# A nanobody against an ArnR1-like winged helix-turn-helix protein

The starting design was a 125-residue nanobody modelled against an ArnR1-like winged helix-turn-helix domain-containing protein from Nitrososphaeria, possibly a single domain of it. All structures and binding outcomes here were computational predictions, not measurements.

Target sequence: MDDFNFANKDVQYLADRLLNKLYIESKGDEWISIPIVPLYNKILEQTTEPPDDLLKKHVLQCLAGEGFIEIDHALEEIHITYEGKRYLNKVPSLS

Starting nanobody: QVQLQESGGGLVQPGGSLRLSCAASGLTDSTYLIGWFRQAPGKEREFVAMIVWSLGITDYADSVKGRFTISRDNGKNTVYLQMDSLKPEDTAVYYCAAQEYEGGTDFTPENIDSWGQGTQVTVSS

Predicted structure:
Amino acid sequence: MDDFNFANKDVQYLADRLLNKLYIESKGDEWISIPIVPLYNKILEQTTEPPDDLLKKHVLQCLAGEGFIEIDHALEEIHITYEGKRYLNKVPSLS
Amino acid sequence: QVQLQESGGGLVQPGGSLRLSCAASGLTDSTYLIGWFRQAPGKEREFVAMIVWSLGITDYADSVKGRFTISRDNGKNTVYLQMDSLKPEDTAVYYCAAQEYEGGTDFTPENIDSWGQGTQVTVSS
Repeated sequence: MDDFNFANKDVQYLADRLLNKLYIESKGDEWISIPIVPLYNKILEQTTEPPDDLLKKHVLQCLAGEGFIEIDHALEEIHITYEGKRYLNKVPSLS
Repeated sequence: QVQLQESGGGLVQPGGSLRLSCAASGLTDSTYLIGWFRQAPGKEREFVAMIVWSLGITDYADSVKGRFTISRDNGKNTVYLQMDSLKPEDTAVYYCAAQEYEGGTDFTPENIDSWGQGTQVTVSS
């Protein structure tokens, strides 16, 4: 938990950015769910070679596996958890 | 340790163009943020542009958006800064900078692991 570490650091970079953006968009409210696609579009808007869908899905699976988000697969929405906010507080430049 | 060598600076008239290159060595399979800062006389180094080496995600300072383009060539381990529509205010020493990403760190001078030696860009009539 303390030093969240993906085997692939690109996954960690994207996970950190997605989690931080989710925190901002939800205003830290664990009960507010945010649609996945618009959220990714916002963090990738200046990218000329965006990550493929498999990498994007893997990032979500990793965040959910760490307990930082919960995924509503039917609505394709996510919300931040207490543990996700706790992780962001350990990384001052994101919070 | 990543090593960085800049080239491509020079003297150019307003409205002109230059392309800076930053050759990187020592890159591993980690995630690197590589980009450019600039420093005018009597001022602090300021962010110009950044690219995530493996992902191609870019970011720019507001003052250069639409005029500067950062890119990379994976085969040459080189980052480029294409600078168009140059203004006298762009005059500075341009530094290539690299940071190995560690959870949540921003691309700021305090977090940079490696700096190049700098290349002078002068925009003058």

Residues were numbered sequentially along each chain, not by an antibody scheme. All three CDRs met the target helix carrying Lys9 to Asp16. The binder's Thr31 and Ser54 hydrogen-bonded to target Asp10, its Leu33, Val52, Leu55 and Tyr101 gathered around target Tyr13, and its CDR3 hydrogen-bonded to target Asp16. CDR2 also reached the target's Leu44, Gln46 and Thr47.

Each round applied replacements to the template, meaning the best design up to that point. Replaced residues always belonged to the binder.

## The CDRs around target Tyr13

Round 1 tried T31K/G103H. Thr31 had packed on target Lys9 and hydrogen-bonded to Lys9 and Asp10, while Gly103 had only grazed the target. Predicted binding was far worse than the template's, and no reliable pose emerged. A lysine beside target Lys9 may have been repelled, or the histidine may have lacked room.

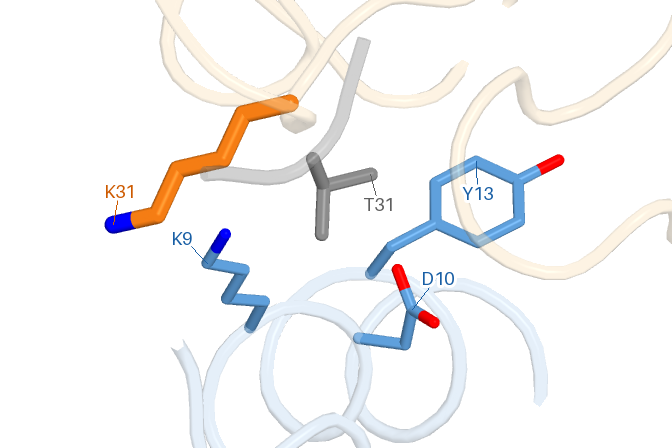
T31K beside target Lys9, Asp10 and Tyr13, with the old side chain gray, the new one orange and target residues blue. Dashes in these pictures mark polar contacts in a single prediction; the discussion ignores those that don't recur across predictions.

Round 2 tried G104T/T105R. The Gly104 backbone had hydrogen-bonded to target Asp16 and Ser93, which Thr105 brushed. The pair had essentially no effect on predicted binding, and the template was retained. Both new residues merely skimmed target Pro92. Fresh packing elsewhere, on target Gln46 and Pro92, may have offset the lost bonds.

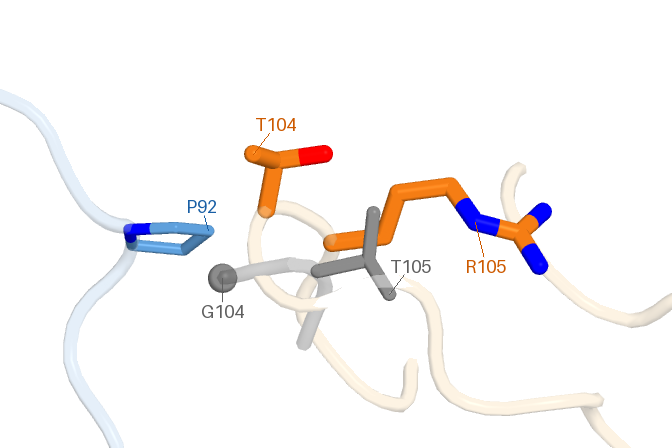
G104T/T105R near target Pro92, with the old binder laid onto the new pose.

Round 3 tested S30G/Y101K. Ser30 had scarcely touched target Lys9, whereas Tyr101 had packed on target Gln12 and Tyr13 and hydrogen-bonded to Asp16. The variant's computed affinity was far lower than the template's. It could not be placed with confidence. Losing the well-connected ring seemed the likelier cause, though the replacements were not separated.

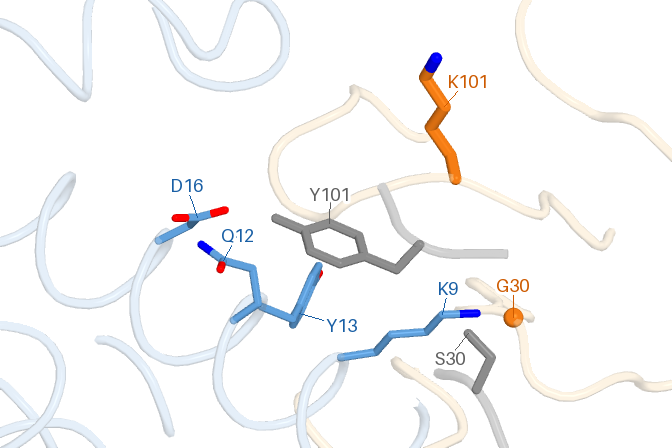
S30G/Y101K with target Lys9, Gln12, Tyr13 and Asp16.

Round 4 made V52I/I57N in CDR2, where Val52 had rested on target Tyr13 and Ile57 on target Leu44 and Thr47. The model estimated that this greatly diminished binding, and it gave no dependable pose. Isoleucine may have crowded Tyr13, or polar asparagine may have suited the leucine surface poorly.

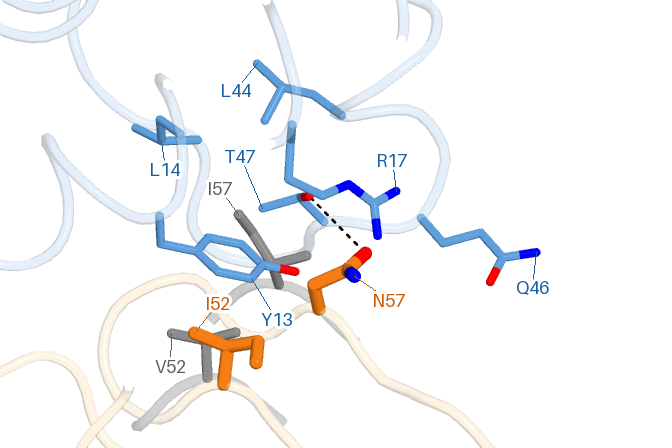
V52I/I57N with target Tyr13, Leu14, Arg17, Leu44, Gln46 and Thr47.

## CDR3 and target Asp16

Round 5 made G104L alone, at the glycine whose backbone bonded to target Asp16 and Ser93. Predicted binding was better than the template's, and this variant became the new template. Leu104 kept the Asp16 bond, gave up the Ser93 one, and packed on target Asp16, Tyr87 and Leu88. The pose shifted, and binder Tyr60 met target Gln46. Leucine probably covered a nonpolar patch that glycine could not fill and that the earlier threonine had not reached.

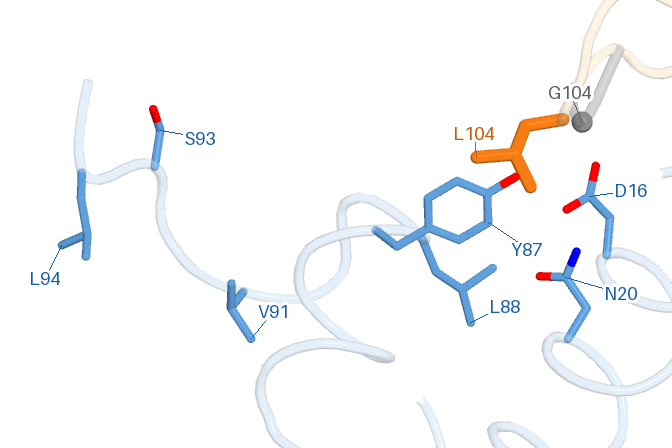
G104L among target Asp16, Asn20, Tyr87, Leu88, Val91, Ser93 and Leu94.

## The residues around target Asp10 and Tyr13

Round 6 tried T31W/I57Y. Thr31 had bonded to target Lys9 and Asp10, and Ile57 now lay against target Leu14, Leu44 and Thr47. The pair sharply weakened predicted binding. No convincing pose was found, perhaps because one or both large rings did not fit where compact side chains had sat.

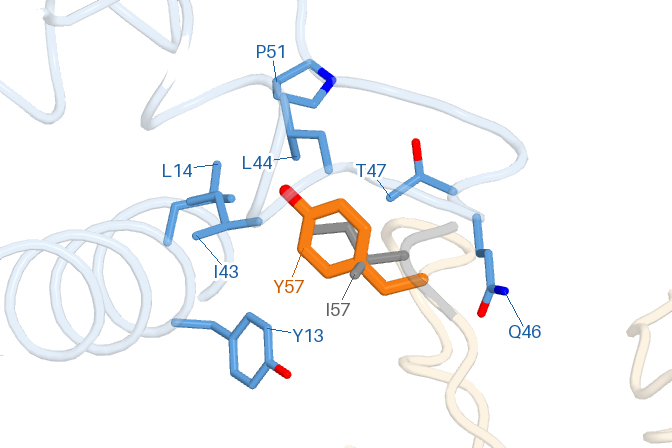
I57Y with target Tyr13, Leu14, Ile43, Leu44, Gln46, Thr47 and Pro51.

Round 7 tested S54K/Y101H. Ser54 had hydrogen-bonded to target Asp10, and Tyr101 to target Asp16 while packing on Gln12 and Tyr13. Modelled affinity was far lower than the template's, and the pose was uncertain. Both hydroxyl groups were gone, and any attraction between lysine and Asp10 apparently did not compensate.

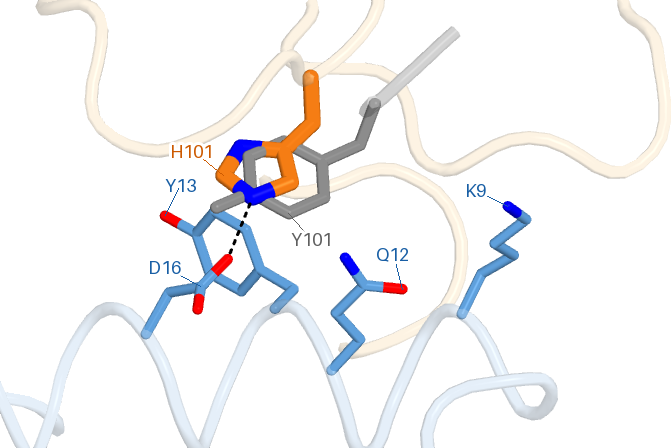
Y101H with target Lys9, Gln12, Tyr13 and Asp16.

Round 8 made S54Q alone, replacing the serine bonded to target Asp10. The model estimated that it diminished binding. Gln54 packed against Asp10 without a hydrogen bond, which suggested that the longer side chain overshot a partner within serine's reach.

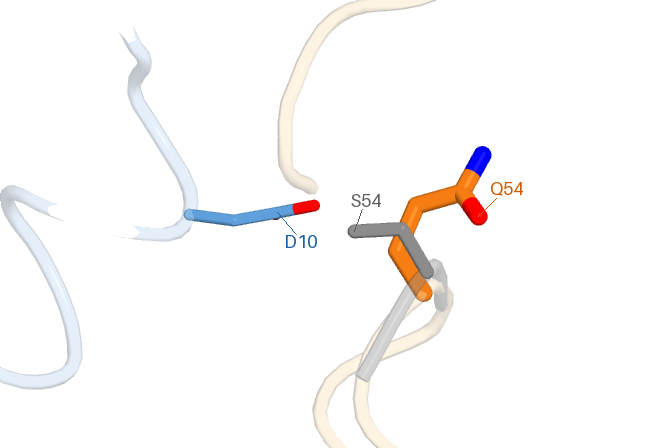
S54Q next to target Asp10.

Round 9 made L33G, where the leucine had packed on target Tyr13. Binding was predicted to be far worse than the template's. Gly33 kept no stable contact with the target. The replacement probably left a gap beside the ring, and may also have loosened CDR1.

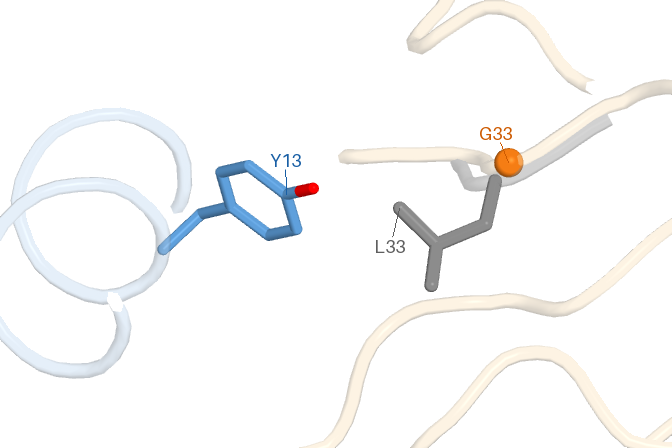
L33G next to target Tyr13.

## CDR3 side chains

Round 10 tried Y101F/L104F. Tyr101 had packed on target Gln12, Tyr13 and Asp16, and Leu104 on target Asp16, Tyr87 and Leu88, with each hydrogen-bonding to Asp16. The pair greatly weakened predicted binding. Phe101 still lay on Gln12 and Tyr13, and Phe104 on Asp16, Tyr87 and Val91, but both hydrogen bonds disappeared. Covering an aspartate while removing its polar partners was probably costly.

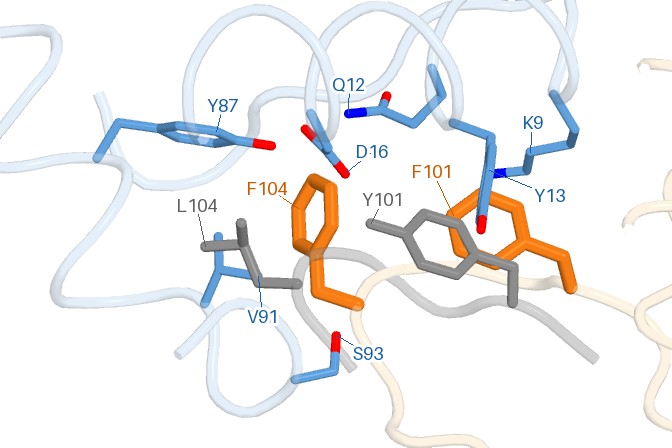
Y101F/L104F with target Lys9, Gln12, Tyr13, Asp16, Tyr87, Val91 and Ser93.

## CDR2 and the target loop after Leu44

Round 11 tested I57V/T58A. Ile57 had packed on target Leu14, Leu44 and Thr47, and Thr58 had touched target Gln46 and bonded to its backbone. Computed affinity was higher, so this variant took over as the template.

Val57 packed on target Tyr13, Leu44 and Pro51, and the Ala58 backbone hydrogen-bonded to target Arg17 and Thr47. Binder Asp59 gained packing on Arg17 and binder Gly66 a bond to Gln46, although Leu104 lost target Leu88. The smaller side chains may have let CDR2 settle closer, but neither could be credited alone.

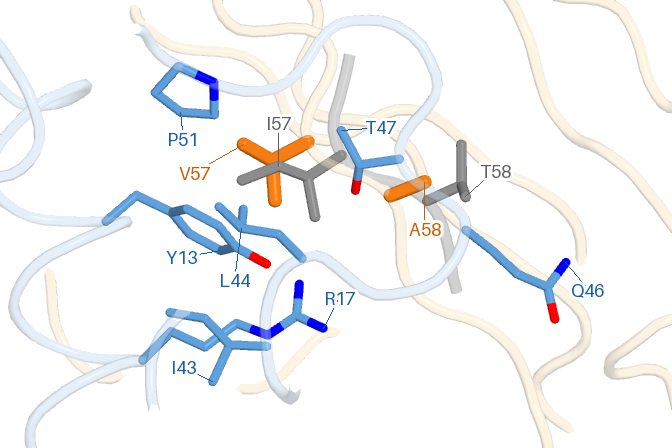
I57V/T58A with target Tyr13, Arg17, Ile43, Leu44, Gln46, Thr47 and Pro51.

## Partners of target Asp10, Asp16 and Arg17

Round 12 tried S54Y/Y101K, replacing the serine bonded to target Asp10 and the tyrosine bonded to target Asp16. The model estimated that binding was greatly diminished and produced no trustworthy pose. As in round 3, lysine seemed a poor substitute for the ring, though the bulk of Tyr54 could also have contributed.

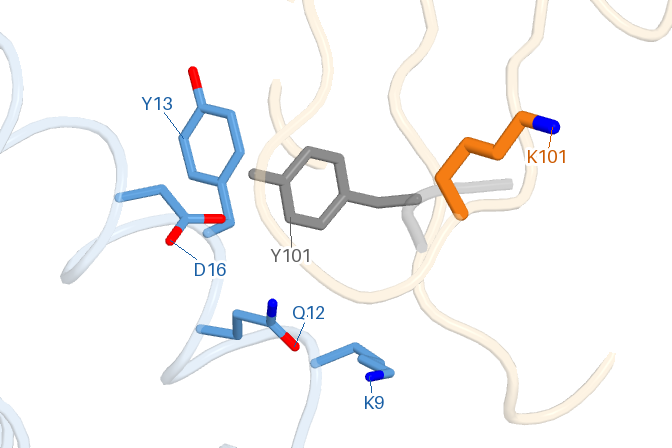
Y101K with target Lys9, Gln12, Tyr13 and Asp16, with the variant laid onto the earlier design's pose.

Round 13 tested S54Q/D59N. Ser54 had bonded to target Asp10, and Asp59 had formed a salt bridge with target Arg17. Predicted binding was worse than the template's. Gln54 hardly reached Asp10, and Asn59 held Arg17 through a neutral hydrogen bond. Since S54Q had already lowered predicted binding by itself, the cost of losing the salt bridge was unclear.

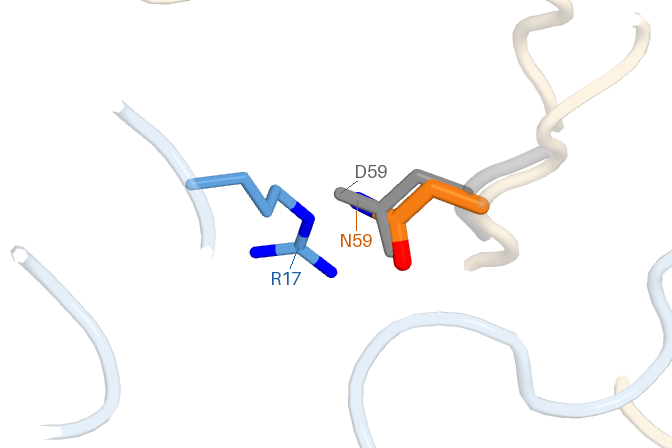
D59N next to target Arg17.

Round 14 made S54D/D59N, at the same partners of target Asp10 and Arg17. This pair weakened predicted binding. Asn59 again hydrogen-bonded to Arg17, and Leu104 regained target Leu88, but Asp54 placed a negative charge close to Asp10, which probably repelled it.

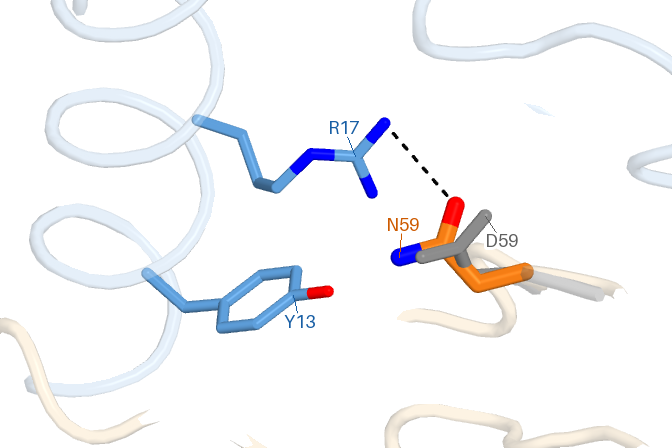
D59N with target Tyr13 and Arg17.

Round 15 made L104F alone. Leu104 had packed on target Asp16 and Tyr87, with a backbone bond to Asp16. Modelled affinity was lower than the template's. Phe104 kept that bond but traded Tyr87 for Leu88, so the flat ring perhaps fitted less well than branched leucine. The steeper fall in round 10 suggested that Y101F had added its own cost, although the templates differed.

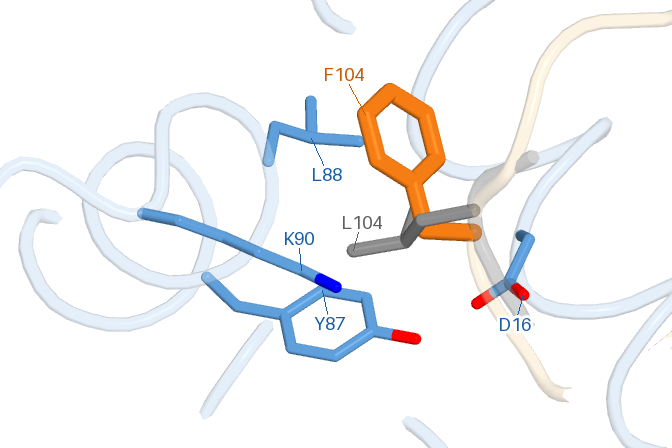
L104F with target Asp16, Tyr87, Leu88 and Lys90.

Round 16 made Y101H alone, replacing the ring that packed on target Gln12 and Tyr13 and bonded to Asp16. The model estimated that it greatly diminished binding. His101 packed on target Lys9, Asp10 and Tyr13 and bonded to Asp10 instead. Binder Thr31 lost its bonds to Asp10, and Leu104 its bond to Asp16. Histidine was apparently too short to reach Asp16 and disturbed its neighbours' contacts.

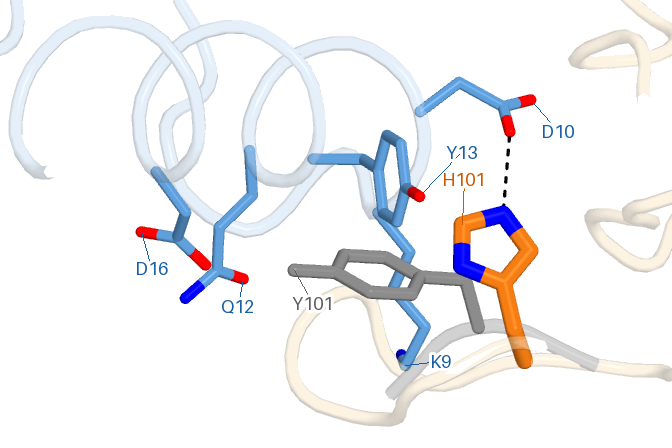
Y101H with target Lys9, Asp10, Gln12, Tyr13 and Asp16.

Round 17 tried T31Q/D59F. Thr31 had packed on target Lys9 and Asp10 and bonded to Asp10, while Asp59 had paired with target Arg17. Predicted binding was better than the template's, and both replacements were kept.

Gln31 retained the Lys9 packing and one bond to Asp10. Phe59 gave up the salt bridge and packed on target Tyr13, Leu14, Arg17, Leu44, Gln46 and Thr47. The pose shifted, bringing binder Met50 onto Tyr13 and moving the Ser54 bond to the Asp10 backbone, while Val57 lost Leu44 and Ala58 its bond to Thr47. Filling this partly nonpolar site plausibly outweighed the lost charge pair, though D59F was never tested alone.

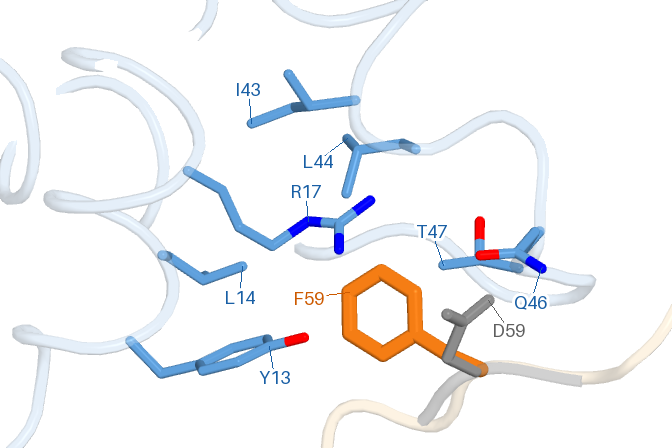
D59F with target Tyr13, Leu14, Arg17, Ile43, Leu44, Gln46 and Thr47, with the old binder laid onto the new pose.

## The resulting interface

The best design overall carried T31Q/I57V/T58A/D59F/G104L. It was predicted to bind far better than the starting nanobody, with a confidently modelled interface.

Final nanobody: QVQLQESGGGLVQPGGSLRLSCAASGLTDSQYLIGWFRQAPGKEREFVAMIVWSLGVAFYADSVKGRFTISRDNGKNTVYLQMDSLKPEDTAVYYCAAQEYEGLTDFTPENIDSWGQGTQVTVSS

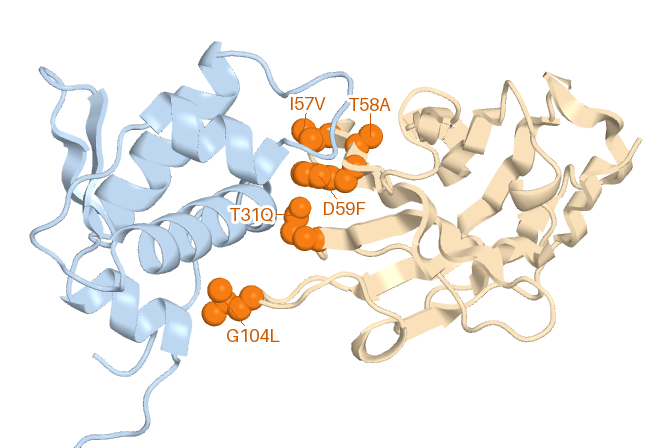
The whole final complex, with the target pale blue, the binder pale orange and side chains that differ from the start as orange spheres.

The predictions favored enclosing target Tyr13 with nonpolar binder side chains, supplied by Leu33, Met50, Val52, Phe59 and Tyr101. They also favored neutral hydrogen-bonding partners for the target's aspartates: Ser54 and Gln31 for Asp10, and Tyr101 and the backbone of residue 104 for Asp16. On one flank, the preferred design placed Leu104 against target Tyr87 and Leu88. On the other, it combined compact residues at 57 and 58 with an aromatic ring at 59, between target Leu14, Arg17 and Leu44.

The clearest changes to avoid, according to the predictions, were removing the Leu33 side chain, replacing Tyr101, putting a longer or charged residue at 54, and enlarging Leu104 to phenylalanine. Lysine or tryptophan at 31 and asparagine or tyrosine at 57 also accompanied large predicted losses, though only in paired replacements.